Scientist: The target is a Gfo/Idh/MocA family protein from Campylobacter jejuni.

Target sequence: MGNVAFLGAGAIASKVAPMLKQAGFTPYAVGSLSNAKEFASAYGFSKFYTNYEELVKDENIDLVYINTPHSLHYSHIKLCLQNAKMCFVKSLLH

Starting antibody Fv, numbered sequentially along each chain: VH: EVQLQQSGPELVKPGASVKISCKASGYDIEELEMNWMKQSPEKSLEWIGEIDPDIGDTTDNQKFKAKATLTVDKSSSTAYMQLKSLTSEDSAVYYCARSFLTYWGQGTSVTVSS VL: DIVLTQSPASLAVSLGQRATISCRASESLSDVRSKHMQWYQQKPGQPPKVLIYALSNLKSGVPARFSGSGSGTDFSLNIHPVEEDDIAMYFCQQGGYYPHTFGGGTKLEIK

Backbone model:
């Protein structure tokens, strides 16, 4: 199955993370500016990054799920595509 | 280092409102949700709710939905909780904390005089 | 709502011995939800201080004599060896389900 990386490690990301294994994906890496290590430990990600540019260069990542602030989504989608990563963006939950 | 600095103690009359501030430093306030808790002397800690500081959406404990309103001012890196229609049951220490509750403010004492 | 029931409500332990504080959830938590179980220490006049985050991870600066564990409905905080500085209230907290909930607390004393 595919190795998934998260950009962003907030409350919405914590809701999605348990669904990865149920869907047959591997929680591989998480990137966050300030809590990546704690989030990786909580949800069983093998790696963490505090620099998104380094995360997207990791050759073992098959898919990136973007959970960052809305205002940054365009730049984060661009970053993923420039590094040949397929990505999905968090949906708004209400 | 992550720090959350709350506003000072409040002494208020029944029926009034109070607005508690929580100023974040050491990280970008947009990055993570801000949570609020109540602690009264006779009760354990209760989670009031959390706010997504980027879009302003909240997830509220239903018990507090009519009592508390959560907001964020991103330009000042400050979260707010307004408590309205105060009664003696609202006398407590109130805390802000960043998701996942690993960094807490110092607390704000609210005393409702009756 | 997930109710967390702590036991005992009060615990007196000799210096150097082991203190075990129990936290029972009202519903069985999956392994993933259990990763949101946390433990806090609170001394009078202070905010809660996180000791254990994400079930069993020791917060930076917290002595290794603290440990957290558990699964399903049964979770515990262990303190070994107990030191005088450990006199405090202790709370468990679950963040796996909304609303987040806390245990009622356990007072630790030295006998």
């Amino acid at each position: 199955m595919g190795n998934v990386a998260f950009l962003g490690a907030g409350a919405i990301a914590s809701k999605v993370a348990p669904m990865l294994k149920q869907a047959g994906f591997t929680p591989y890496a998480v990137g966050s500016l300030s809590n990546a290590k704690e989030f990786a430990s909580a949800y069983g990600f093998s790696k963490f990054y505090t620099n998104y540019e380094e995360l997207v260069k990791d050759e073992n990542i098959d898919l990136v799920y973007i959970n960052t602030p809305h205002s940054l989504h365009y730049s984060h989608i661009k970053l993923c595509l420039q590094n040949a990563k397929m990505c999905f963006v968090k949906s708004l939950l209400h | 280092e992550v720090q959350l600095q709350q506003s000072g103690p409040e002494l208020v009359k029944p029926g009034a409102s109070v607005k508690i501030s929580c100023k974040a430093s050491g990280y970008d306030i947009e990055e993570l949700e801000m949570n609020w808790m109540k602690q009264s002397p006779e009760k354990s800690l209760e989670w009031i709710g959390e706010i997504d500081p980027d879009i302003g959406d909240t997830t509220d404990n239903q018990k507090f939905k009519a009592k508390a309103t959560l907001t964020v001012d991103k330009s000042s890196s400050t979260a707010y909780m307004q408590l309205k229609s105060l009664t003696s049951e609202d006398s407590a220490v109130y805390y802000c904390a960043r998701s996942f509750l690993t960094y807490w403010g110092q607390g704000t004492s609210v005393t409702v005089s009756s | 709502d997930i109710v967390l029931t702590q036991s005992p409500a009060s615990l007196a332990v000799s210096l150097g011995q082991r203190a075990t504080i129990s936290c029972r959830a009202s519903e069985s938590l999956s392994d993933v939800r259990s990763k949101h179980m946390q433990w806090y220490q609170q001394k009078p006049g202070q905010p809660p201080k996180v000791l254990i985050y994400a079930l069993s991870n020791l917060k930076s600066g917290v002595p290794a004599r603290f440990s957290g564990s558990g699964s399903g409905t049964d979770f515990s905080l262990n303190i070994h060896p107990v030191e005088e500085d450990d006199i405090a209230m202790y709370f468990c907290q679950q963040g796996g389900y909304y609303p987040h909930t806390f245990g009622g607390g356990t007072k630790l004393e030295i006998k």

Colleague: Every structure and outcome here is computed, with a predicted interface score, not an experiment, judging each candidate.

Scientist: What does VL p.His36Leu do in CDR-L1?

Colleague: The modelled interface deteriorates sharply. His36 packs against target Tyr43 and hydrogen-bonds to it. Leucine cannot make that bond, which may matter here, and the candidate has no reliable pose.

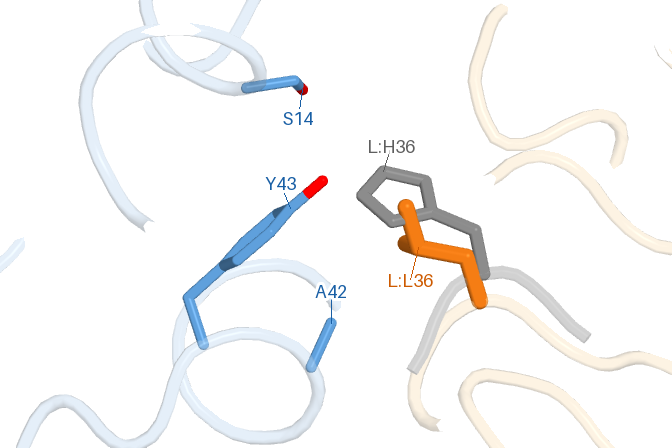
VL p.His36Leu near target Ser14, Ala42 and Tyr43, with the old side chain gray, the new one orange and target residues blue. In every panel, a dashed line is a polar contact in that particular model; only those that persist from model to model count as bonds in the text.

Scientist: And VH p.Leu32Glu + p.Asp54Glu?

Colleague: It scores far below the start. Leu32 in CDR-H1 grazes target Ala9, Gly10, Ser34 and Asn35. Asp54 in CDR-H2 packs on target Pro69 and His70, bonding to the latter's backbone. The pose becomes uncertain, and either the added charge or the longer acid could be responsible.

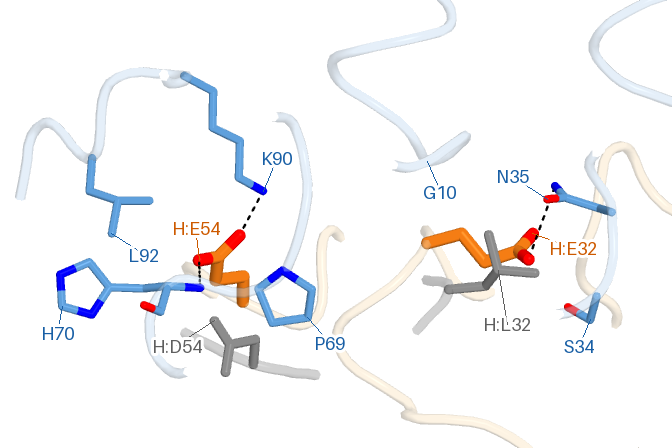
VH p.Leu32Glu + p.Asp54Glu near target Ser34, Asn35, Pro69 and His70.

Scientist: What about VL p.Ala54Tyr in CDR-L2?

Colleague: Computed binding goes down. Ala54 rests against target Ala42, on a helix. Tyrosine yields no dependable pose, perhaps because so close a fit leaves little room for a ring.

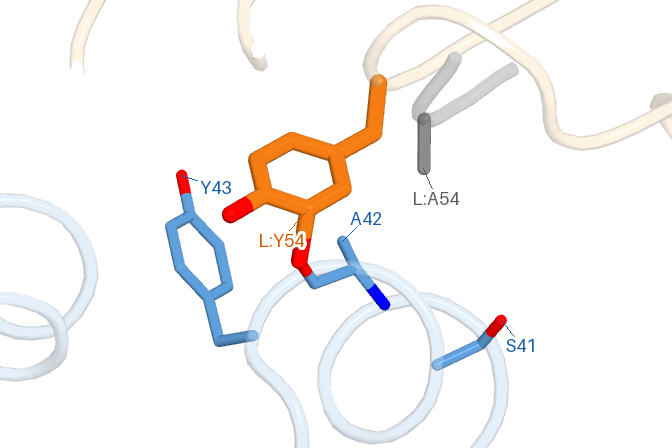
VL p.Ala54Tyr beside target Ser41, Ala42 and Tyr43.

Scientist: How does VH p.Leu32Phe fare?

Colleague: That is a large predicted loss. Leucine only brushes the target, yet phenylalanine leaves the placement unresolved. I infer that being nonpolar is not enough here, and shape matters too.

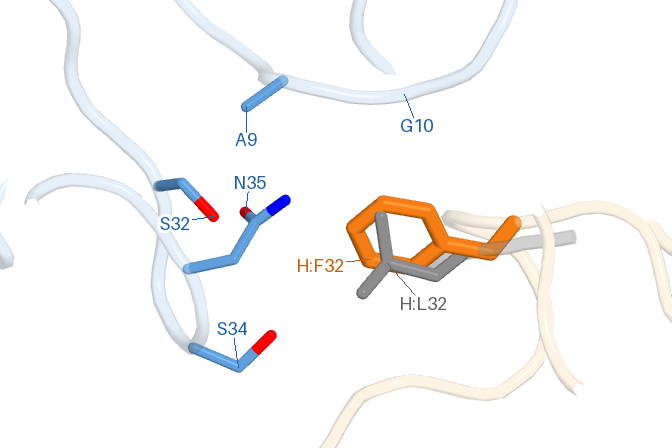
VH p.Leu32Phe near target Gly10, Ser34 and Asn35.

Scientist: And VH p.Glu33Gln + VL p.Tyr98Phe?

Colleague: The modelled interface improves, making this the running best. Gln33 in CDR-H1 keeps glutamate's packing and backbone hydrogen bond with target Ala11, and adds packing on target Gly10 and a bond to Ser14. Its amide can donate hydrogen bonds as well as accept them, which may suit this spot. In CDR-L3, Tyr98 leans on target Lys15, while Phe98 finds no stable contact.

The pose also shifts. VH Asp52 meets target Ala11 and VH Phe100 reaches target Glu38 and Ala42, while VH Glu31 loses two hydrogen bonds and VH Ile55 leaves target His70. Neither swap can take sole credit.

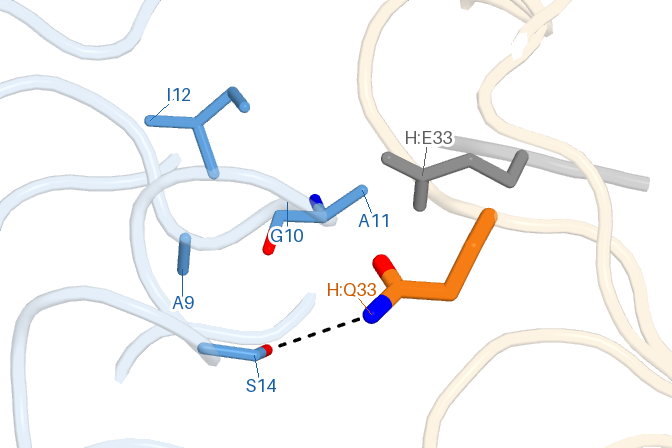
VH p.Glu33Gln beside target Gly10, Ala11 and Ser14.

Scientist: With those carried forward, what does VH p.Thr102Arg do in CDR-H3?

Colleague: It is far inferior by the score. Thr102 lightly touches target Glu38. Arginine could in principle pair with that acid, but no trustworthy pose emerges, so it may be too long.

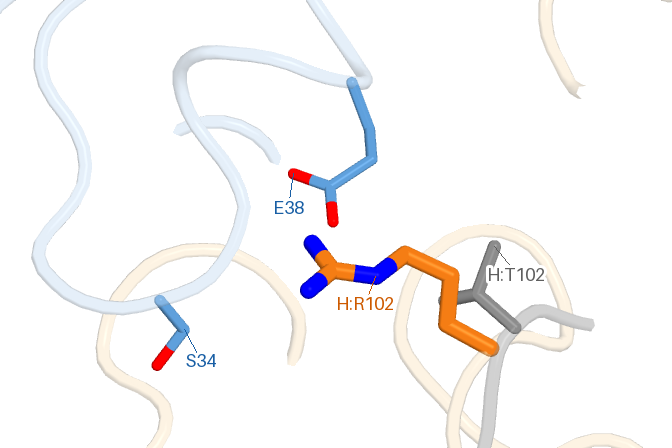
VH p.Thr102Arg, overlaid on the earlier pose, near target Ser34 and Glu38.

Scientist: What about VH p.Phe100Gly + p.Thr102Ile?

Colleague: Computed binding goes down steeply, with no settled pose. Phe100 in CDR-H3 covers target Glu38, Phe39, Ala42 and Tyr43. Glycine gives up that side-chain packing and isoleucine removes a hydroxyl near Glu38, so either could hurt.

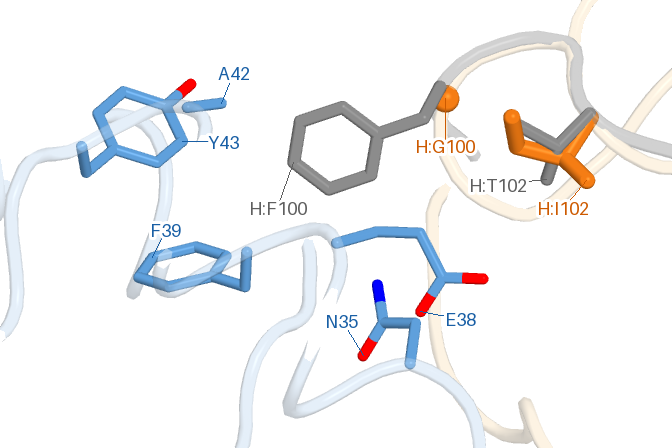
VH p.Phe100Gly + p.Thr102Ile, overlaid on the earlier pose, near target Glu38, Phe39 and Tyr43.

Scientist: And VL p.His36Leu on the current running best?

Colleague: It is a predicted gain and becomes the running best. In this background His36 hydrogen-bonds to the backbone of target Ala42 instead of to Tyr43, and packs on both. Leucine keeps the packing without the bond. VH Thr59, Ser99 and Thr102 gain hydrogen bonds to target Lys15, Asn35 and Glu38 respectively, while VH Gln33 loses target Gly10 and VL Lys35 loses its packing on target Ala42. The earlier pose shift may explain why the same swap now helps.

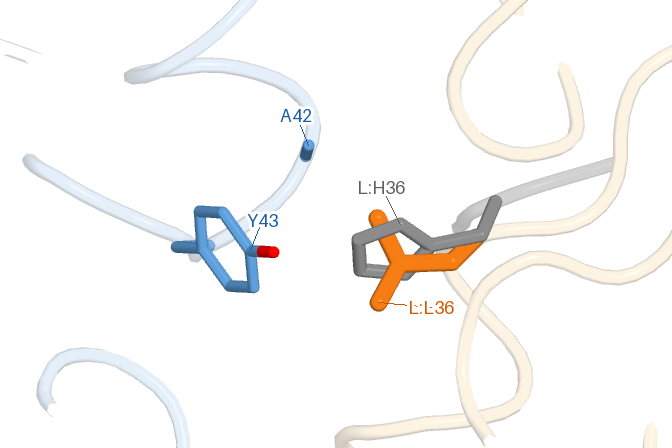
VL p.His36Leu beside target Ala42 and Tyr43.

Scientist: Keeping that leucine, how does VH p.Glu31Thr fare?

Colleague: The candidate scores far below the running best. Glu31 in CDR-H1 lies against target Leu33 and hydrogen-bonds to Ser34. Threonine, shorter and uncharged, may not reach that loop, and the pose is no longer clear.

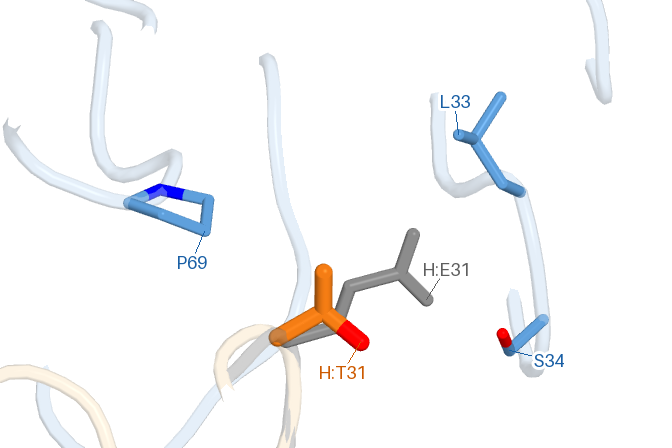
VH p.Glu31Thr, overlaid on the earlier pose, near target Leu33 and Ser34.

Scientist: What does VH p.Asp52Tyr + p.Phe100Met do?

Colleague: The modelled interface deteriorates badly, leaving no credible pose. Asp52 in CDR-H2 sits against target Ala11, where a ring might crowd, and flexible methionine may fit the Glu38–Tyr43 helix face less well than phenylalanine. Their effects cannot be separated.

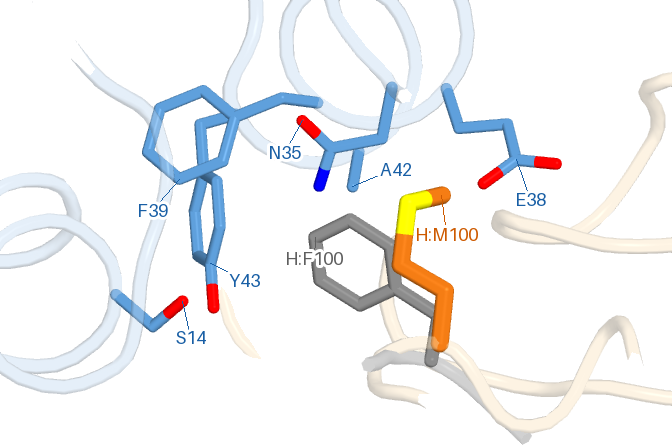
VH p.Phe100Met, overlaid on the earlier pose, near target Glu38, Phe39 and Tyr43.

Scientist: And VH p.Tyr27Leu + p.Phe100Met?

Colleague: A heavy predicted loss, again without a firm pose. Tyr27 hardly contacts target Ser34, though it might support CDR-H1. Methionine is common to both pairs, which makes it suspect, but it never appears alone.

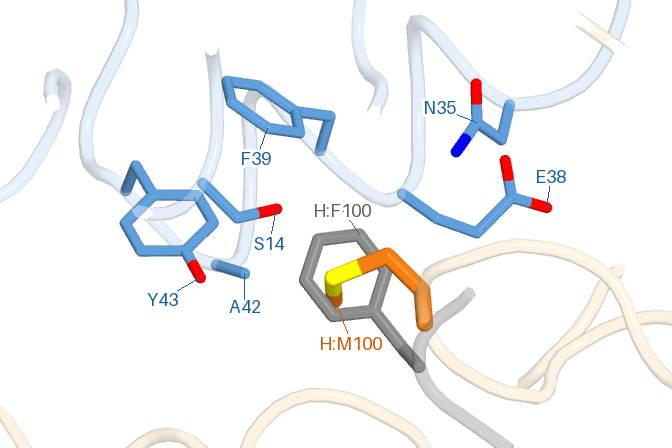
VH p.Phe100Met near target Phe39, Ala42 and Tyr43.

Scientist: What about VH p.Asp57Ser + p.Thr102Ile?

Colleague: By the score it is much inferior, and its placement is uncertain. Asp57 in CDR-H2 packs on target His94, and serine is smaller and neutral. Thr102 now packs on and hydrogen-bonds to target Glu38, and isoleucine lacks the hydroxyl. Either change could account for it.

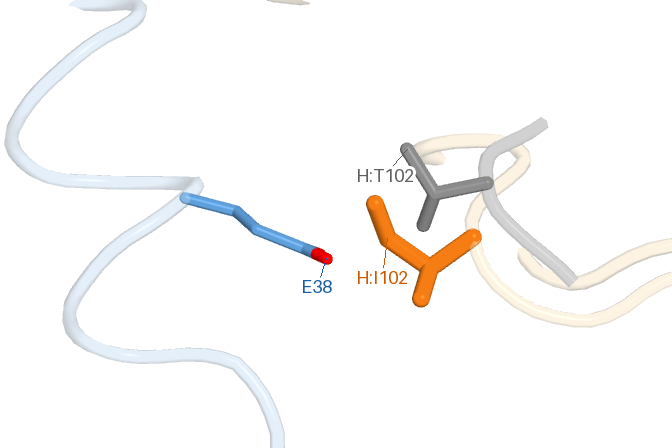
VH p.Thr102Ile, overlaid on the earlier pose, beside target Glu38.

Scientist: How does the framework swap VL p.Tyr53Arg fare?

Colleague: Computed binding goes down a long way. Tyr53 packs against target Glu38, and arginine gives no convincing pose despite its complementary charge. The ring's flat surface may matter more, or nearby target Lys37 may repel arginine.

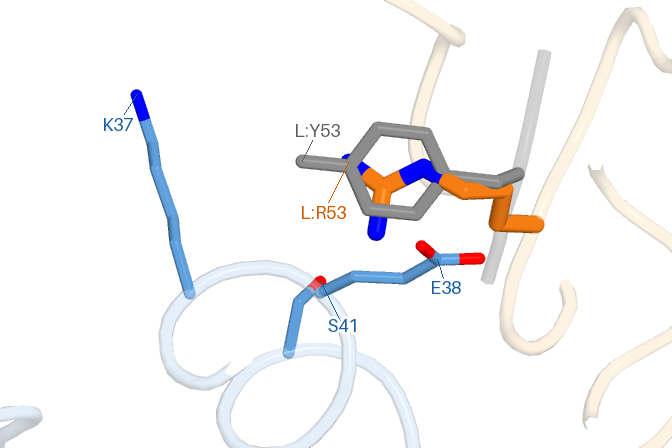
VL p.Tyr53Arg near target Lys37, Glu38 and Ser41.

Scientist: And VH p.Glu30Tyr + VL p.Lys35Leu?

Colleague: It scores well below the running best, by a large margin. In CDR-H1, Tyr30 packs on target Pro69 as glutamate does. In CDR-L1, Leu35 packs on target Ala42, which lysine only skims. VH Glu31 gains bonds to target Ser32 and the Leu33 backbone, while VH Ile55 loses target Leu92. These contacts don't explain the drop.

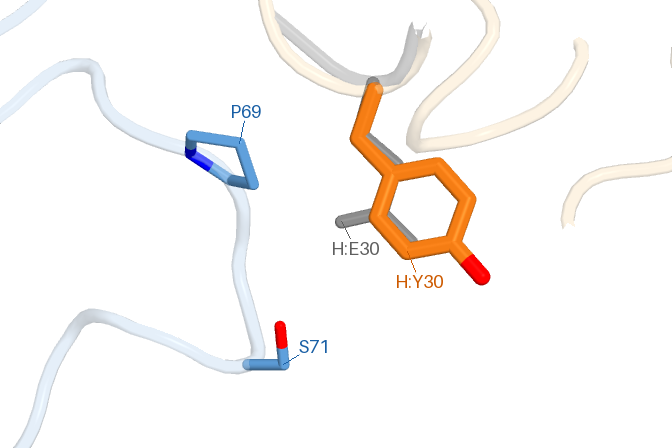
VH p.Glu30Tyr near target Pro69 and Ser71.

Scientist: What does VH p.Phe100Trp + VL p.Tyr53Ser do?

Colleague: It brings a large predicted loss and no reliable pose. Both original rings press on target Glu38. Tryptophan may overfill one site, or serine may leave the other hollow.

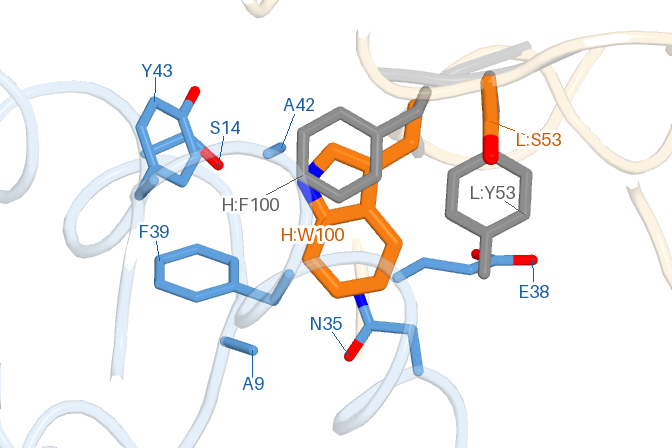
VH p.Phe100Trp + VL p.Tyr53Ser, overlaid on the earlier pose, near target Glu38, Phe39 and Tyr43.

Scientist: What about VH p.Leu32Trp?

Colleague: The modelled interface deteriorates severely. Leu32 now packs on target Asn35, and tryptophan leaves the pose unresolved. Together with the earlier swaps here, that suggests the site prefers a compact aliphatic side chain.

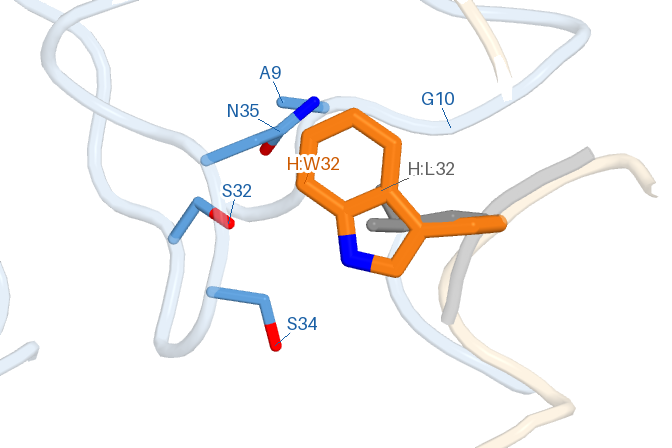
VH p.Leu32Trp, overlaid on the earlier pose, near target Gly10, Ser34 and Asn35.

Scientist: And VH p.Phe100Leu?

Colleague: This candidate scores above the running best and replaces it. Leucine keeps the packing on target Glu38 and Tyr43 but gives up Phe39 and Ala42. The contacts alone don't explain the gain, though a smaller, branched hydrophobe may sit more comfortably against the helix.

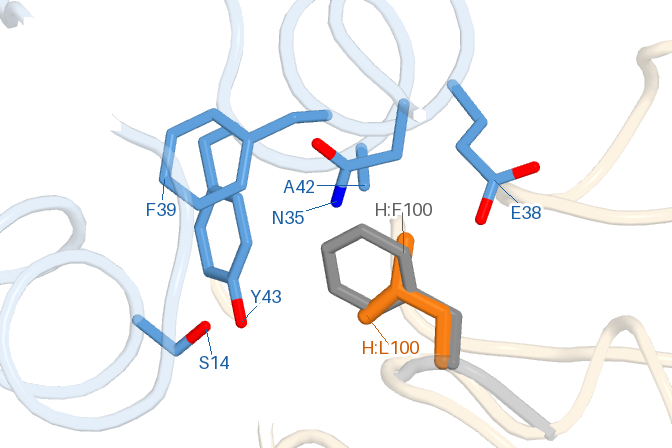
VH p.Phe100Leu near target Glu38, Phe39, Ala42 and Tyr43.

Scientist: Which design is best overall?

Colleague: That one, carrying VH p.Glu33Gln + p.Phe100Leu and VL p.His36Leu + p.Tyr98Phe. It scores far above the start, with a confidently predicted interface.

Final sequences: VH: EVQLQQSGPELVKPGASVKISCKASGYDIEELQMNWMKQSPEKSLEWIGEIDPDIGDTTDNQKFKAKATLTVDKSSSTAYMQLKSLTSEDSAVYYCARSLLTYWGQGTSVTVSS VL: DIVLTQSPASLAVSLGQRATISCRASESLSDVRSKLMQWYQQKPGQPPKVLIYALSNLKSGVPARFSGSGSGTDFSLNIHPVEEDDIAMYFCQQGGYFPHTFGGGTKLEIK

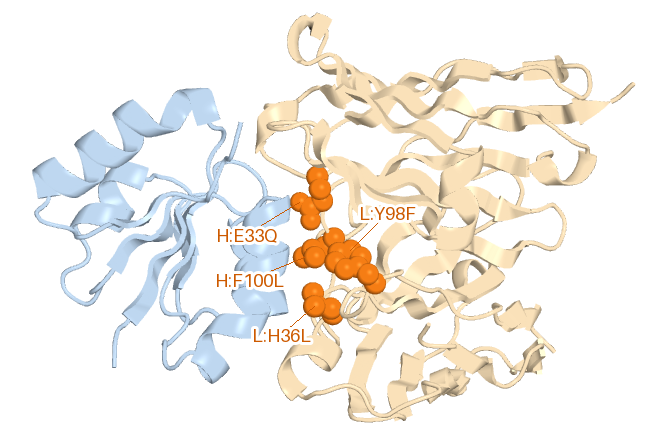
The whole final complex, with the target pale blue, the binder pale orange and side chains that differ from the start as orange spheres.

Scientist: So what does this target want from a binder?

Colleague: Against the target's Glu38–Tyr43 helix, the predictions favor moderate-sized hydrophobes: leucine at VH 100 and, with VH Gln33 and VL Phe98 present, at VL 36. They also favor small VL Ala54 against target Ser41 and Ala42, and VL Tyr53's ring and VH Thr102's hydroxyl at target Glu38.

On the target's Ala11–Pro18 helix, the favored design uses hydrogen bonds from VH Gln33 and Thr59, with packing from VH Asp52, VL Val32 and VL Phe98, which now rests on target Lys15. At the target's loops, it keeps the long acid VH Glu31 at Ser34, compact VH Leu32 and polar VH Ser99 at Asn35, and VH Asp54 at Pro69 and His70, with a salt bridge to Lys90. Several of these residues are never varied alone, so their individual importance is uncertain.

The predictions disfavor aromatic rings at VH 32 and VL 54, threonine at VH 31, and arginine at VH 102 or VL 53, despite the neighboring acid.